The target is an antitoxin Xre/MbcA/ParS toxin-binding domain-containing protein from Enterobacteriaceae, possibly just one domain of it. The site is a helical surface with a hydrophobic patch flanked by polar and charged residues.

Target sequence: MIQTIRDSVLSKEEGEKIIRFLRVMSAAVEYFGNKAKAKEWLDKPSRALSYKKPIELISSESGAQTVLNLIGRMSYGVYS

Starting nanobody (VHH), numbered sequentially rather than by an antibody scheme: EVQLVESGGGLVQAGGSLRLSCVASGIPVSTRILAWYRQPPGNERDWVATIHRDYKFYADSVKGRFTVSRDNAKNTLYLQMNSLEPEDTATYYCWDDATQIWGQGTLVTVSS

Backbone model:
């Protein structure tokens, strides 16, 4: 009973993290046109992110939004 | 108009299996981030599984027992539930991330 309640709480947080990751991955795949390039980009330090890896930022809602905003800027050529 | 309709719920014995369906209208199941959630009686809605293209993710409590899948031709999302336990008793909902729309739910009751 207590384990089931704790599993529910962990499941909720787990689900939010997964969906957040998928939003970022989906946007990156759309931009690069390639899953491998998107995965590579997520794992490399980015100058636009103060040399943090995008994958490190998506552990939080605000970090994931920062990465999504960056991909949006790259997509529309605002990144100069 | 976007609509998600769950079906396939019912009463099943512990150890049994059940397959849930979620028929989608107005969105393509092939490309969306879609999820199954469940709400046990008297508890909050909780995440079960997510599918996006070829990626599938499961809550630890259902991993190895539940499988999410889809049929693009029927625009339908599925949840295959095996080795059911009484703790799996809940109303099950499908959900689309892009629209934030929920289905109306289908009740699953697992008897001991």
């Amino acid at each position: 009973m207590i384990q089931t309640i704790r599993d529910s709480v962990l499941s909720k947080e787990e689900g939010e993290k997964i969906i957040r990751f998928l939003r970022v991955m989906s946007a990156a795949v759309e931009y690069f046109g390639n899953k491998a390039k998107a995965k590579e980009w997520l794992d490399k330090p980015s100058r636009a992110l103060s040399y943090k890896k995008p994958i490190e930022l998506i552990s939080s809602e605000s970090g994931a939004q920062t990465v999504l905003n960056l991909i949006g800027r790259m997509s529309y050529g605002v990144y100069s | 108009e976007v609509q998600l309709v769950e079906s396939g719920g019912g009463l099943v014995q512990a150890g049994g299996s059940l397959r849930l369906s979620c028929v989608a209208s107005g969105i393509p199941v092939s490309t969306r981030i879609l999820a199954w959630y469940r709400q046990p009686p008297g508890n909050e809605r909780d995440w079960v599984a997510t599918i996006h293209r070829d990626y599938k993710f499961y809550a630890d409590s259902v991993k190895g027992r539940f499988t999410v899948s889809r049929d693009n031709a029927k625009n339908t999302l599925y949840l295959q539930m095996n080795s059911l336990e009484p703790e799996d008793t809940a109303t099950y909902y499908c959900w689309d991330d892009a629209t934030q729309i929920w289905g109306q739910g289908t009740l699953v009751t697992v008897s001991s």

Every structure here is computed, and each substitution's effect is inferred from those models rather than measured.

Initially, binder I33 (CDR1), H52 and F57 (CDR2), W95 (CDR3) and framework W47 pack around target I18, I19 and L22. Binder E44 and D97 form salt bridges with target K12 and R23, respectively. Residues belong to the binder unless labelled as the target's.

## Round 1

The binder is altered by V29I, D54G and Y55D, and its predicted grip stays about the same. Position 29 in CDR1 remains off the interface. In CDR2, G54 loses a glancing contact with target K35, which D55 only brushes. Elsewhere, I33 picks up target I19 while E44 loses its salt bridge. The starting design remains the baseline.

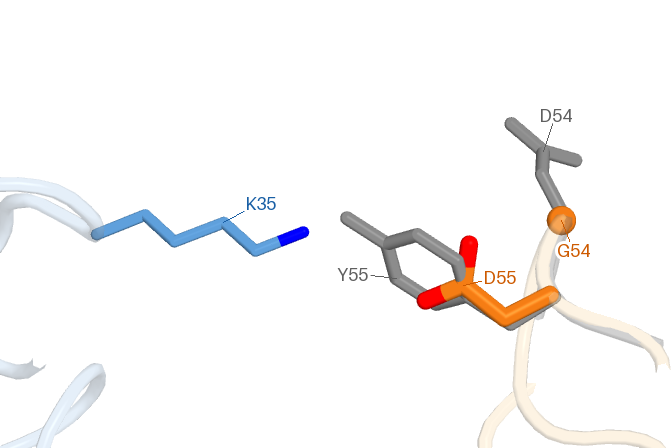
Y55D and D54G near target K35, with the old binder overlaid on the new pose, old side chains gray, new ones orange and target residues blue. Here and below, any dashes link polar atoms that lie close in one sampled model; only those that persist from model to model count as bonds in the text.

## Round 2

In the model, I33T with D54E appears to compromise binding severely. No reliable pose emerges. I33 packs against target L22 and R23, so a polar threonine may suit that spot poorly, though D54E could also contribute.

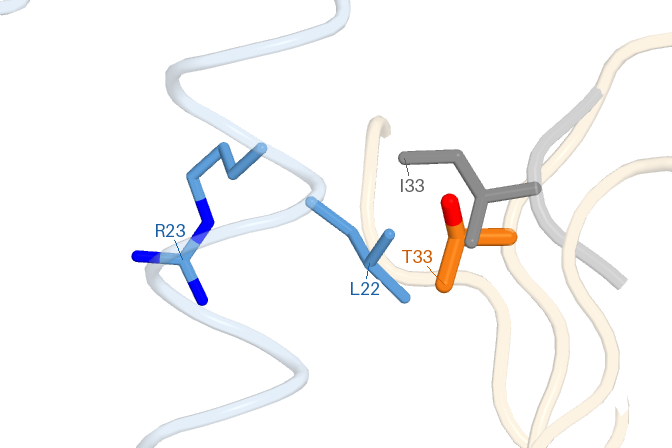
I33T beside target L22 and R23.

## Round 3

Applied to the baseline, Y55E with K56L is predicted to be roughly neutral. Glutamate turns tyrosine's light contact with target K35 and K39 into a salt bridge with that K35, while CDR2 position 56 stays uninvolved. Exposed salt bridges often yield little because water competes for both charges. Neither substitution is kept.

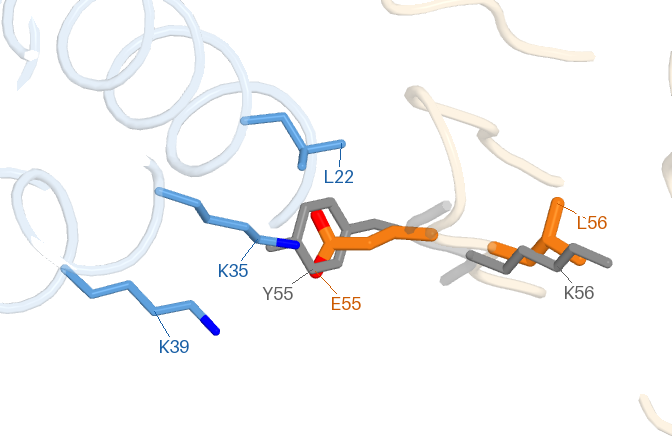
Y55E and K56L with target L22, K35 and K39.

## Round 4

Together, S30R, T50I and Y55E render the binder much more potent in the prediction. In CDR2, T50 only grazes target I19 and L22, whereas I50 packs against target I18 and I19. E55 pairs with target K35, R30 in CDR1 makes no lasting contact, and D46 moves its hydrogen bond from target S8 to S11.

Since Y55E brought no gain in round 3, the likeliest explanation is isoleucine replacing a hydroxyl next to hydrophobic side chains, although that substitution is not isolated. This design becomes the baseline.

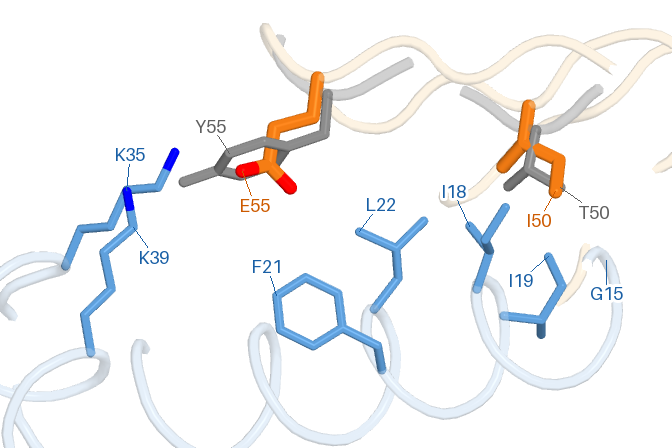
T50I and Y55E with target I18, I19, L22 and K35.

## Round 5

Next come I50L and F57L, giving a far looser predicted binder. The model cannot place it confidently. Both original residues contact target I18, and both replacements are still hydrophobic, which suggests that shape matters at one or both positions.

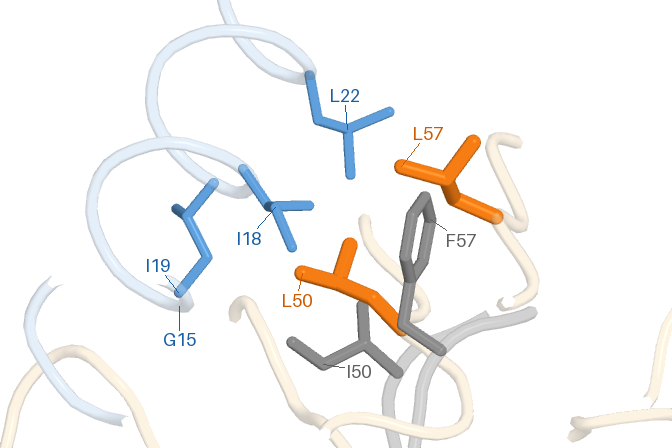
I50L and F57L near target I18, I19 and L22.

## Round 6

With H52Q and F57M, the binder is expected to bind much worse. No dependable pose remains. H52 lies against target L22 and S26, and F57 against target I18 and L22. Flexible chains may cover this patch less well than rigid rings.

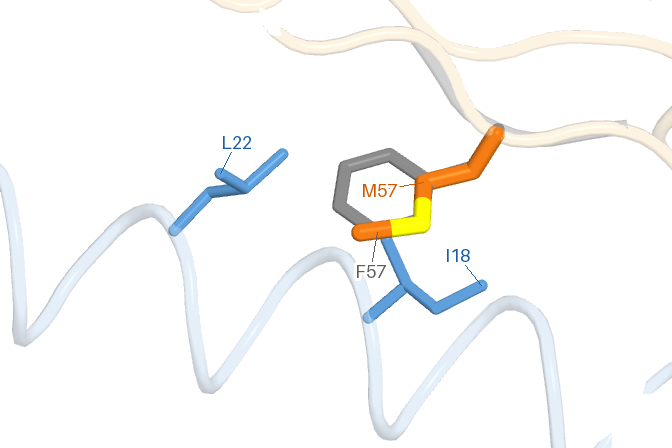
F57M overlaid on the earlier pose beside target I18 and L22.

## Round 7

I50T and E55F loosen the modelled grip considerably. Threonine only skims the hydrophobic patch, and D46 returns to target S8. F55 gives up the salt bridge to pack against target L22 and K35, which apparently does not compensate.

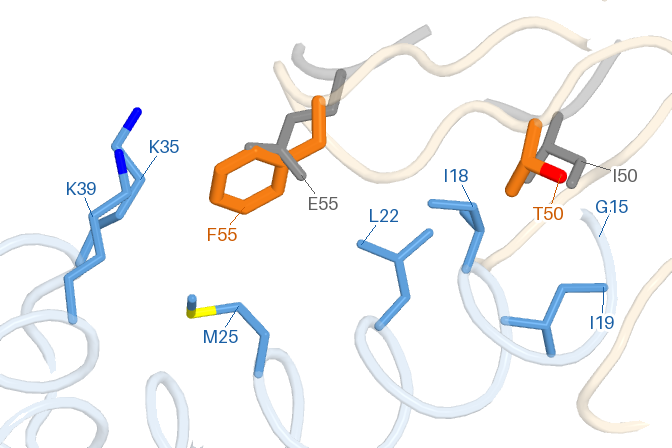
E55F and I50T with target I18, I19, L22 and K35.

## Round 8

Computationally, I50T, R53G and A98R appear to weaken binding. Neither position 53 (CDR2) nor 98 (CDR3) holds a contact before or after. T50 again loses firm packing, and W47 loses hydrogen bonds to target S11. With E55 retained, this points more directly to the value of I50.

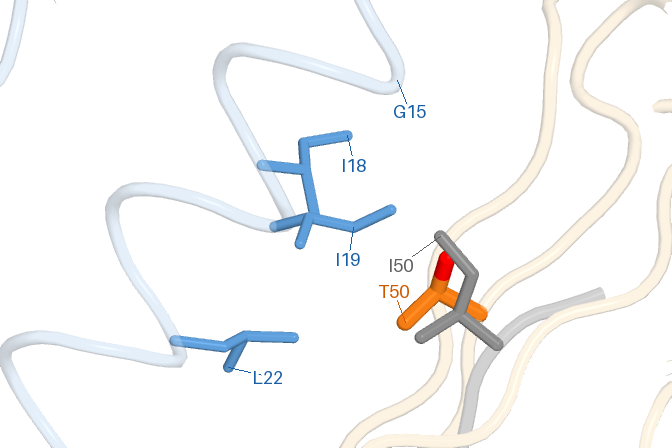
I50T beside target I18, I19 and L22.

## Round 9

Applied to the baseline, I33V, F57W and D97L strongly disfavor predicted binding. The complex has no trustworthy pose. Leucine cannot reproduce D97's salt bridge to target R23, and tryptophan may crowd target I18 and L22. The effect of trimming position 33 cannot be separated from these.

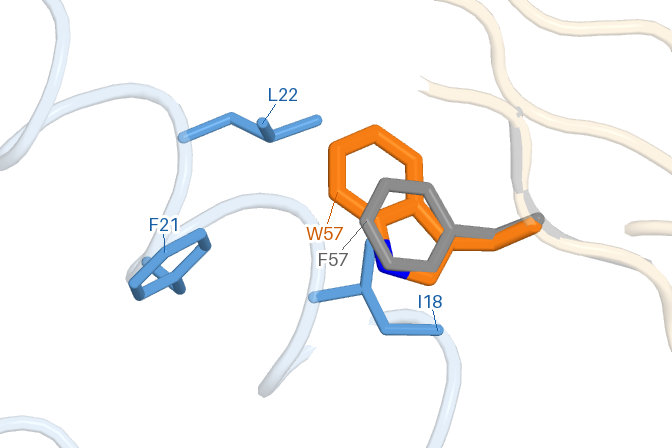
F57W overlaid on the earlier pose near target I18, F21 and L22.

## Round 10

I50T, R53L and E55Y render the binder far less potent in the model. T50 keeps target I18 but loses I19, Y55 trades the salt bridge for contact with target L22, and position 53 stays uninvolved. Hydrogen bonds to target S11 also disappear. As in round 7, an aromatic at 55 does not rescue a T50 design.

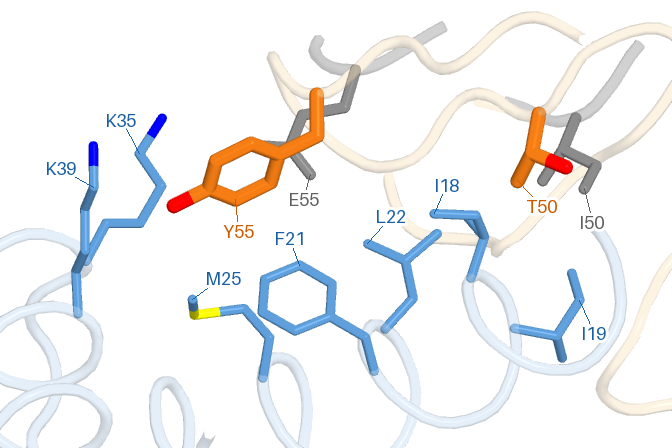
I50T and E55Y with target I18, I19, L22 and K35.

## Round 11

The combination of I33R, F57Y and D97Y gives a much looser predicted binder. The pose shifts: R33 has no stable partner, Y57 leaves target L22 while reaching S8 and L10, and Y97 exchanges the target R23 salt bridge for packing on L22 and S26. E44 also loses its salt bridge, and D46 ends up near target E16, where like charges probably repel.

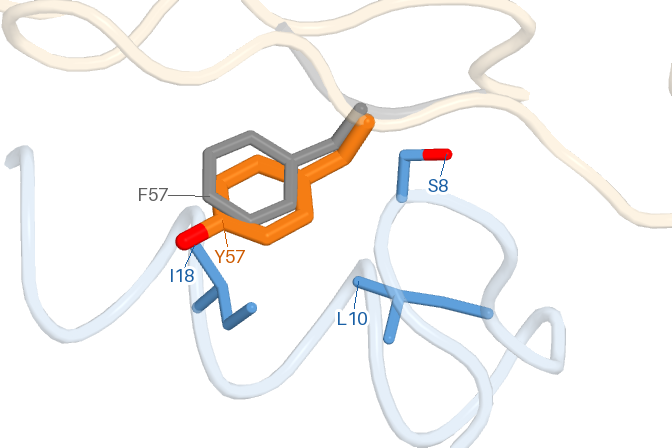
F57Y near target S8, L10 and I18, with the old binder overlaid on the new pose.

## Round 12

If I50G, E55Q and D97S are made, the binder should bind far worse according to the model. It finds no convincing pose. Glycine removes the side chain touching target I18 and I19, while the other substitutions remove the charges paired with target K35 and R23. Any of these losses could matter.

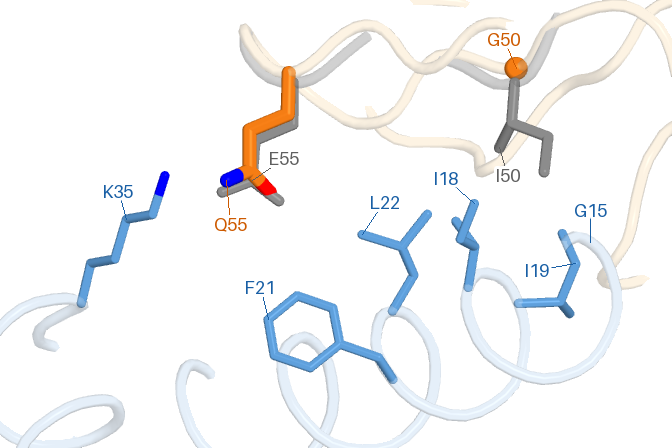
E55Q and I50G overlaid on the earlier pose near target I18, I19 and K35.

## Round 13

The binder is altered by I33V and E55D, and its predicted grip tightens. Each side chain is one carbon shorter. V33 keeps target L22 but releases R23, and D55 preserves the salt bridge with target K35. These contacts do not explain the gain, though shorter side chains might let the loops settle better. Both substitutions enter the new baseline.

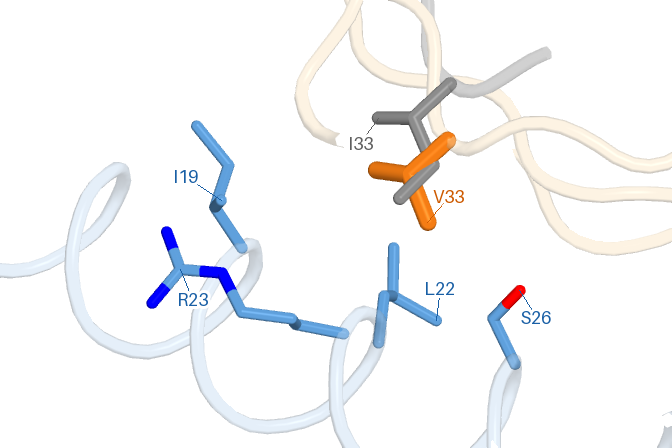
I33V with target I19, L22, R23 and S26.

## Round 14

By prediction, V33Y, R53N and F57Y compromise binding badly. The pose becomes uncertain. In this baseline, R53 packs against target V29 and forms a salt bridge with target E30, a pairing asparagine cannot supply. The tyrosines also add bulk and hydroxyls near target L22.

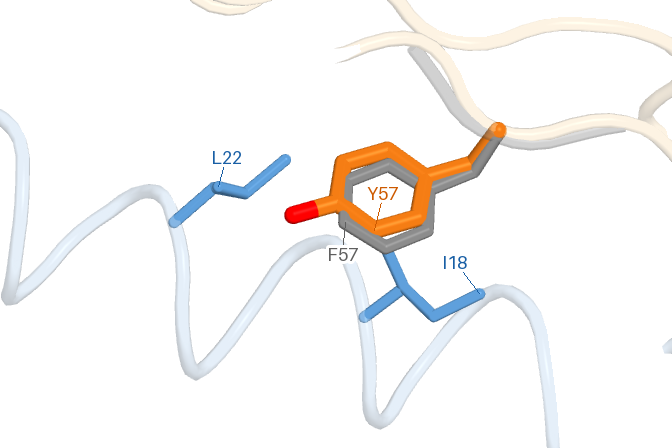
F57Y overlaid on the earlier pose beside target I18 and L22.

## Round 15

Applied to the baseline, V33I, I50F and D97R heavily disfavor modelled binding. No clear pose is found. Earlier designs accommodate I33, so the stronger suspects are phenylalanine crowding target I18 and I19, and arginine facing the positive target R23.

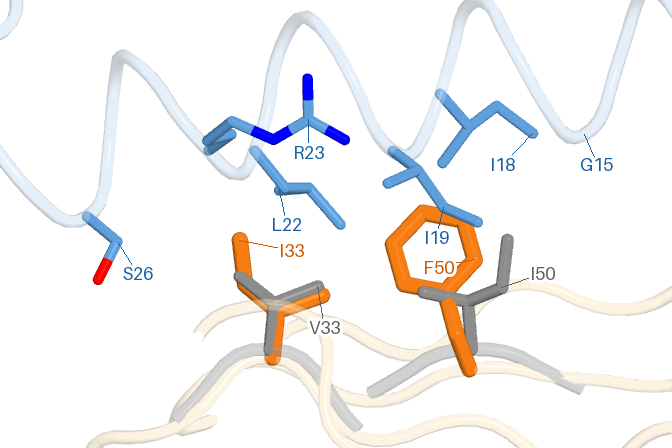
I50F and V33I overlaid on the earlier pose near target I18, I19, L22 and R23.

## Round 16

R53K and D97R render the binder much less potent in the prediction. It cannot be positioned reliably. Lysine retains the charge suited to target E30, whereas R97 reverses the one paired with target R23. The reversal is the more plausible cause, though it is not tested alone.

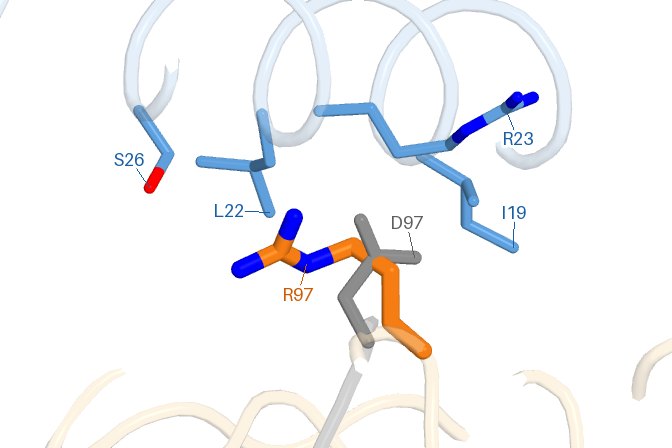
D97R with target I19, L22, R23 and S26.

## Round 17

With T31H and V33Y, the result is a far looser predicted binder. Again there is no credible pose. T31 in CDR1 only brushes target S26 and E30, while V33 sits against target L22. Tyrosine may be too large there, consistent with round 14.

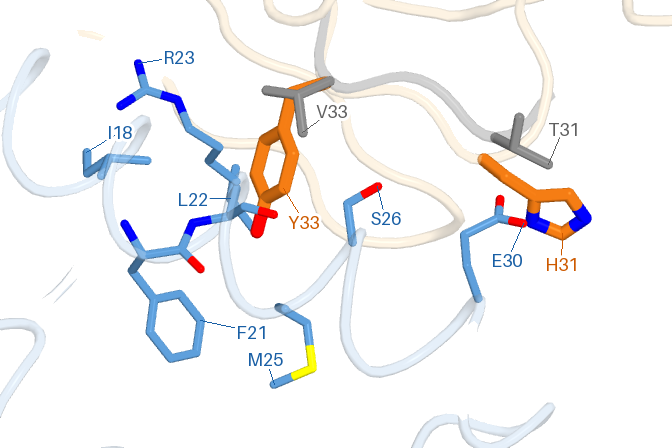
V33Y and T31H overlaid on the earlier pose near target L22, S26 and E30.

## The overall picture

The best design comes from round 13 and carries S30R, I33V, T50I and Y55D. It has a confidently modelled interface and is predicted to bind far better than the start.

Final sequence: EVQLVESGGGLVQAGGSLRLSCVASGIPVRTRVLAWYRQPPGNERDWVAIIHRDDKFYADSVKGRFTVSRDNAKNTLYLQMNSLEPEDTATYYCWDDATQIWGQGTLVTVSS

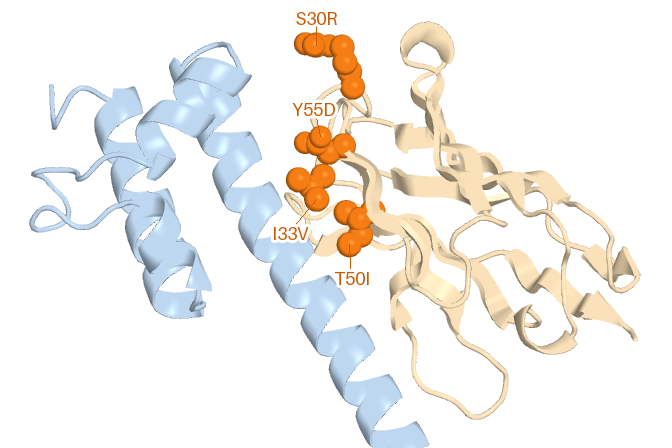
The final complex, with the target pale blue, the binder pale orange and side chains that differ from the start as orange spheres.

The predictions favor close-fitting hydrophobic coverage of target I18, I19 and L22: isoleucine at 50, a compact aliphatic side chain at 33, and the rings of W47, H52, F57 and W95. Around that patch they favor complementary charges, with binder E44, D97, R53 and D55 facing target K12, R23, E30 and K35, respectively, and D46 and W47 hydrogen-bonding to target S11.

They disfavor designs with polar or bulky residues at 33, replacements for I50 or F57, or loss of the acid at 97. Because the substitutions always come in groups, these preferences for individual positions remain inferences.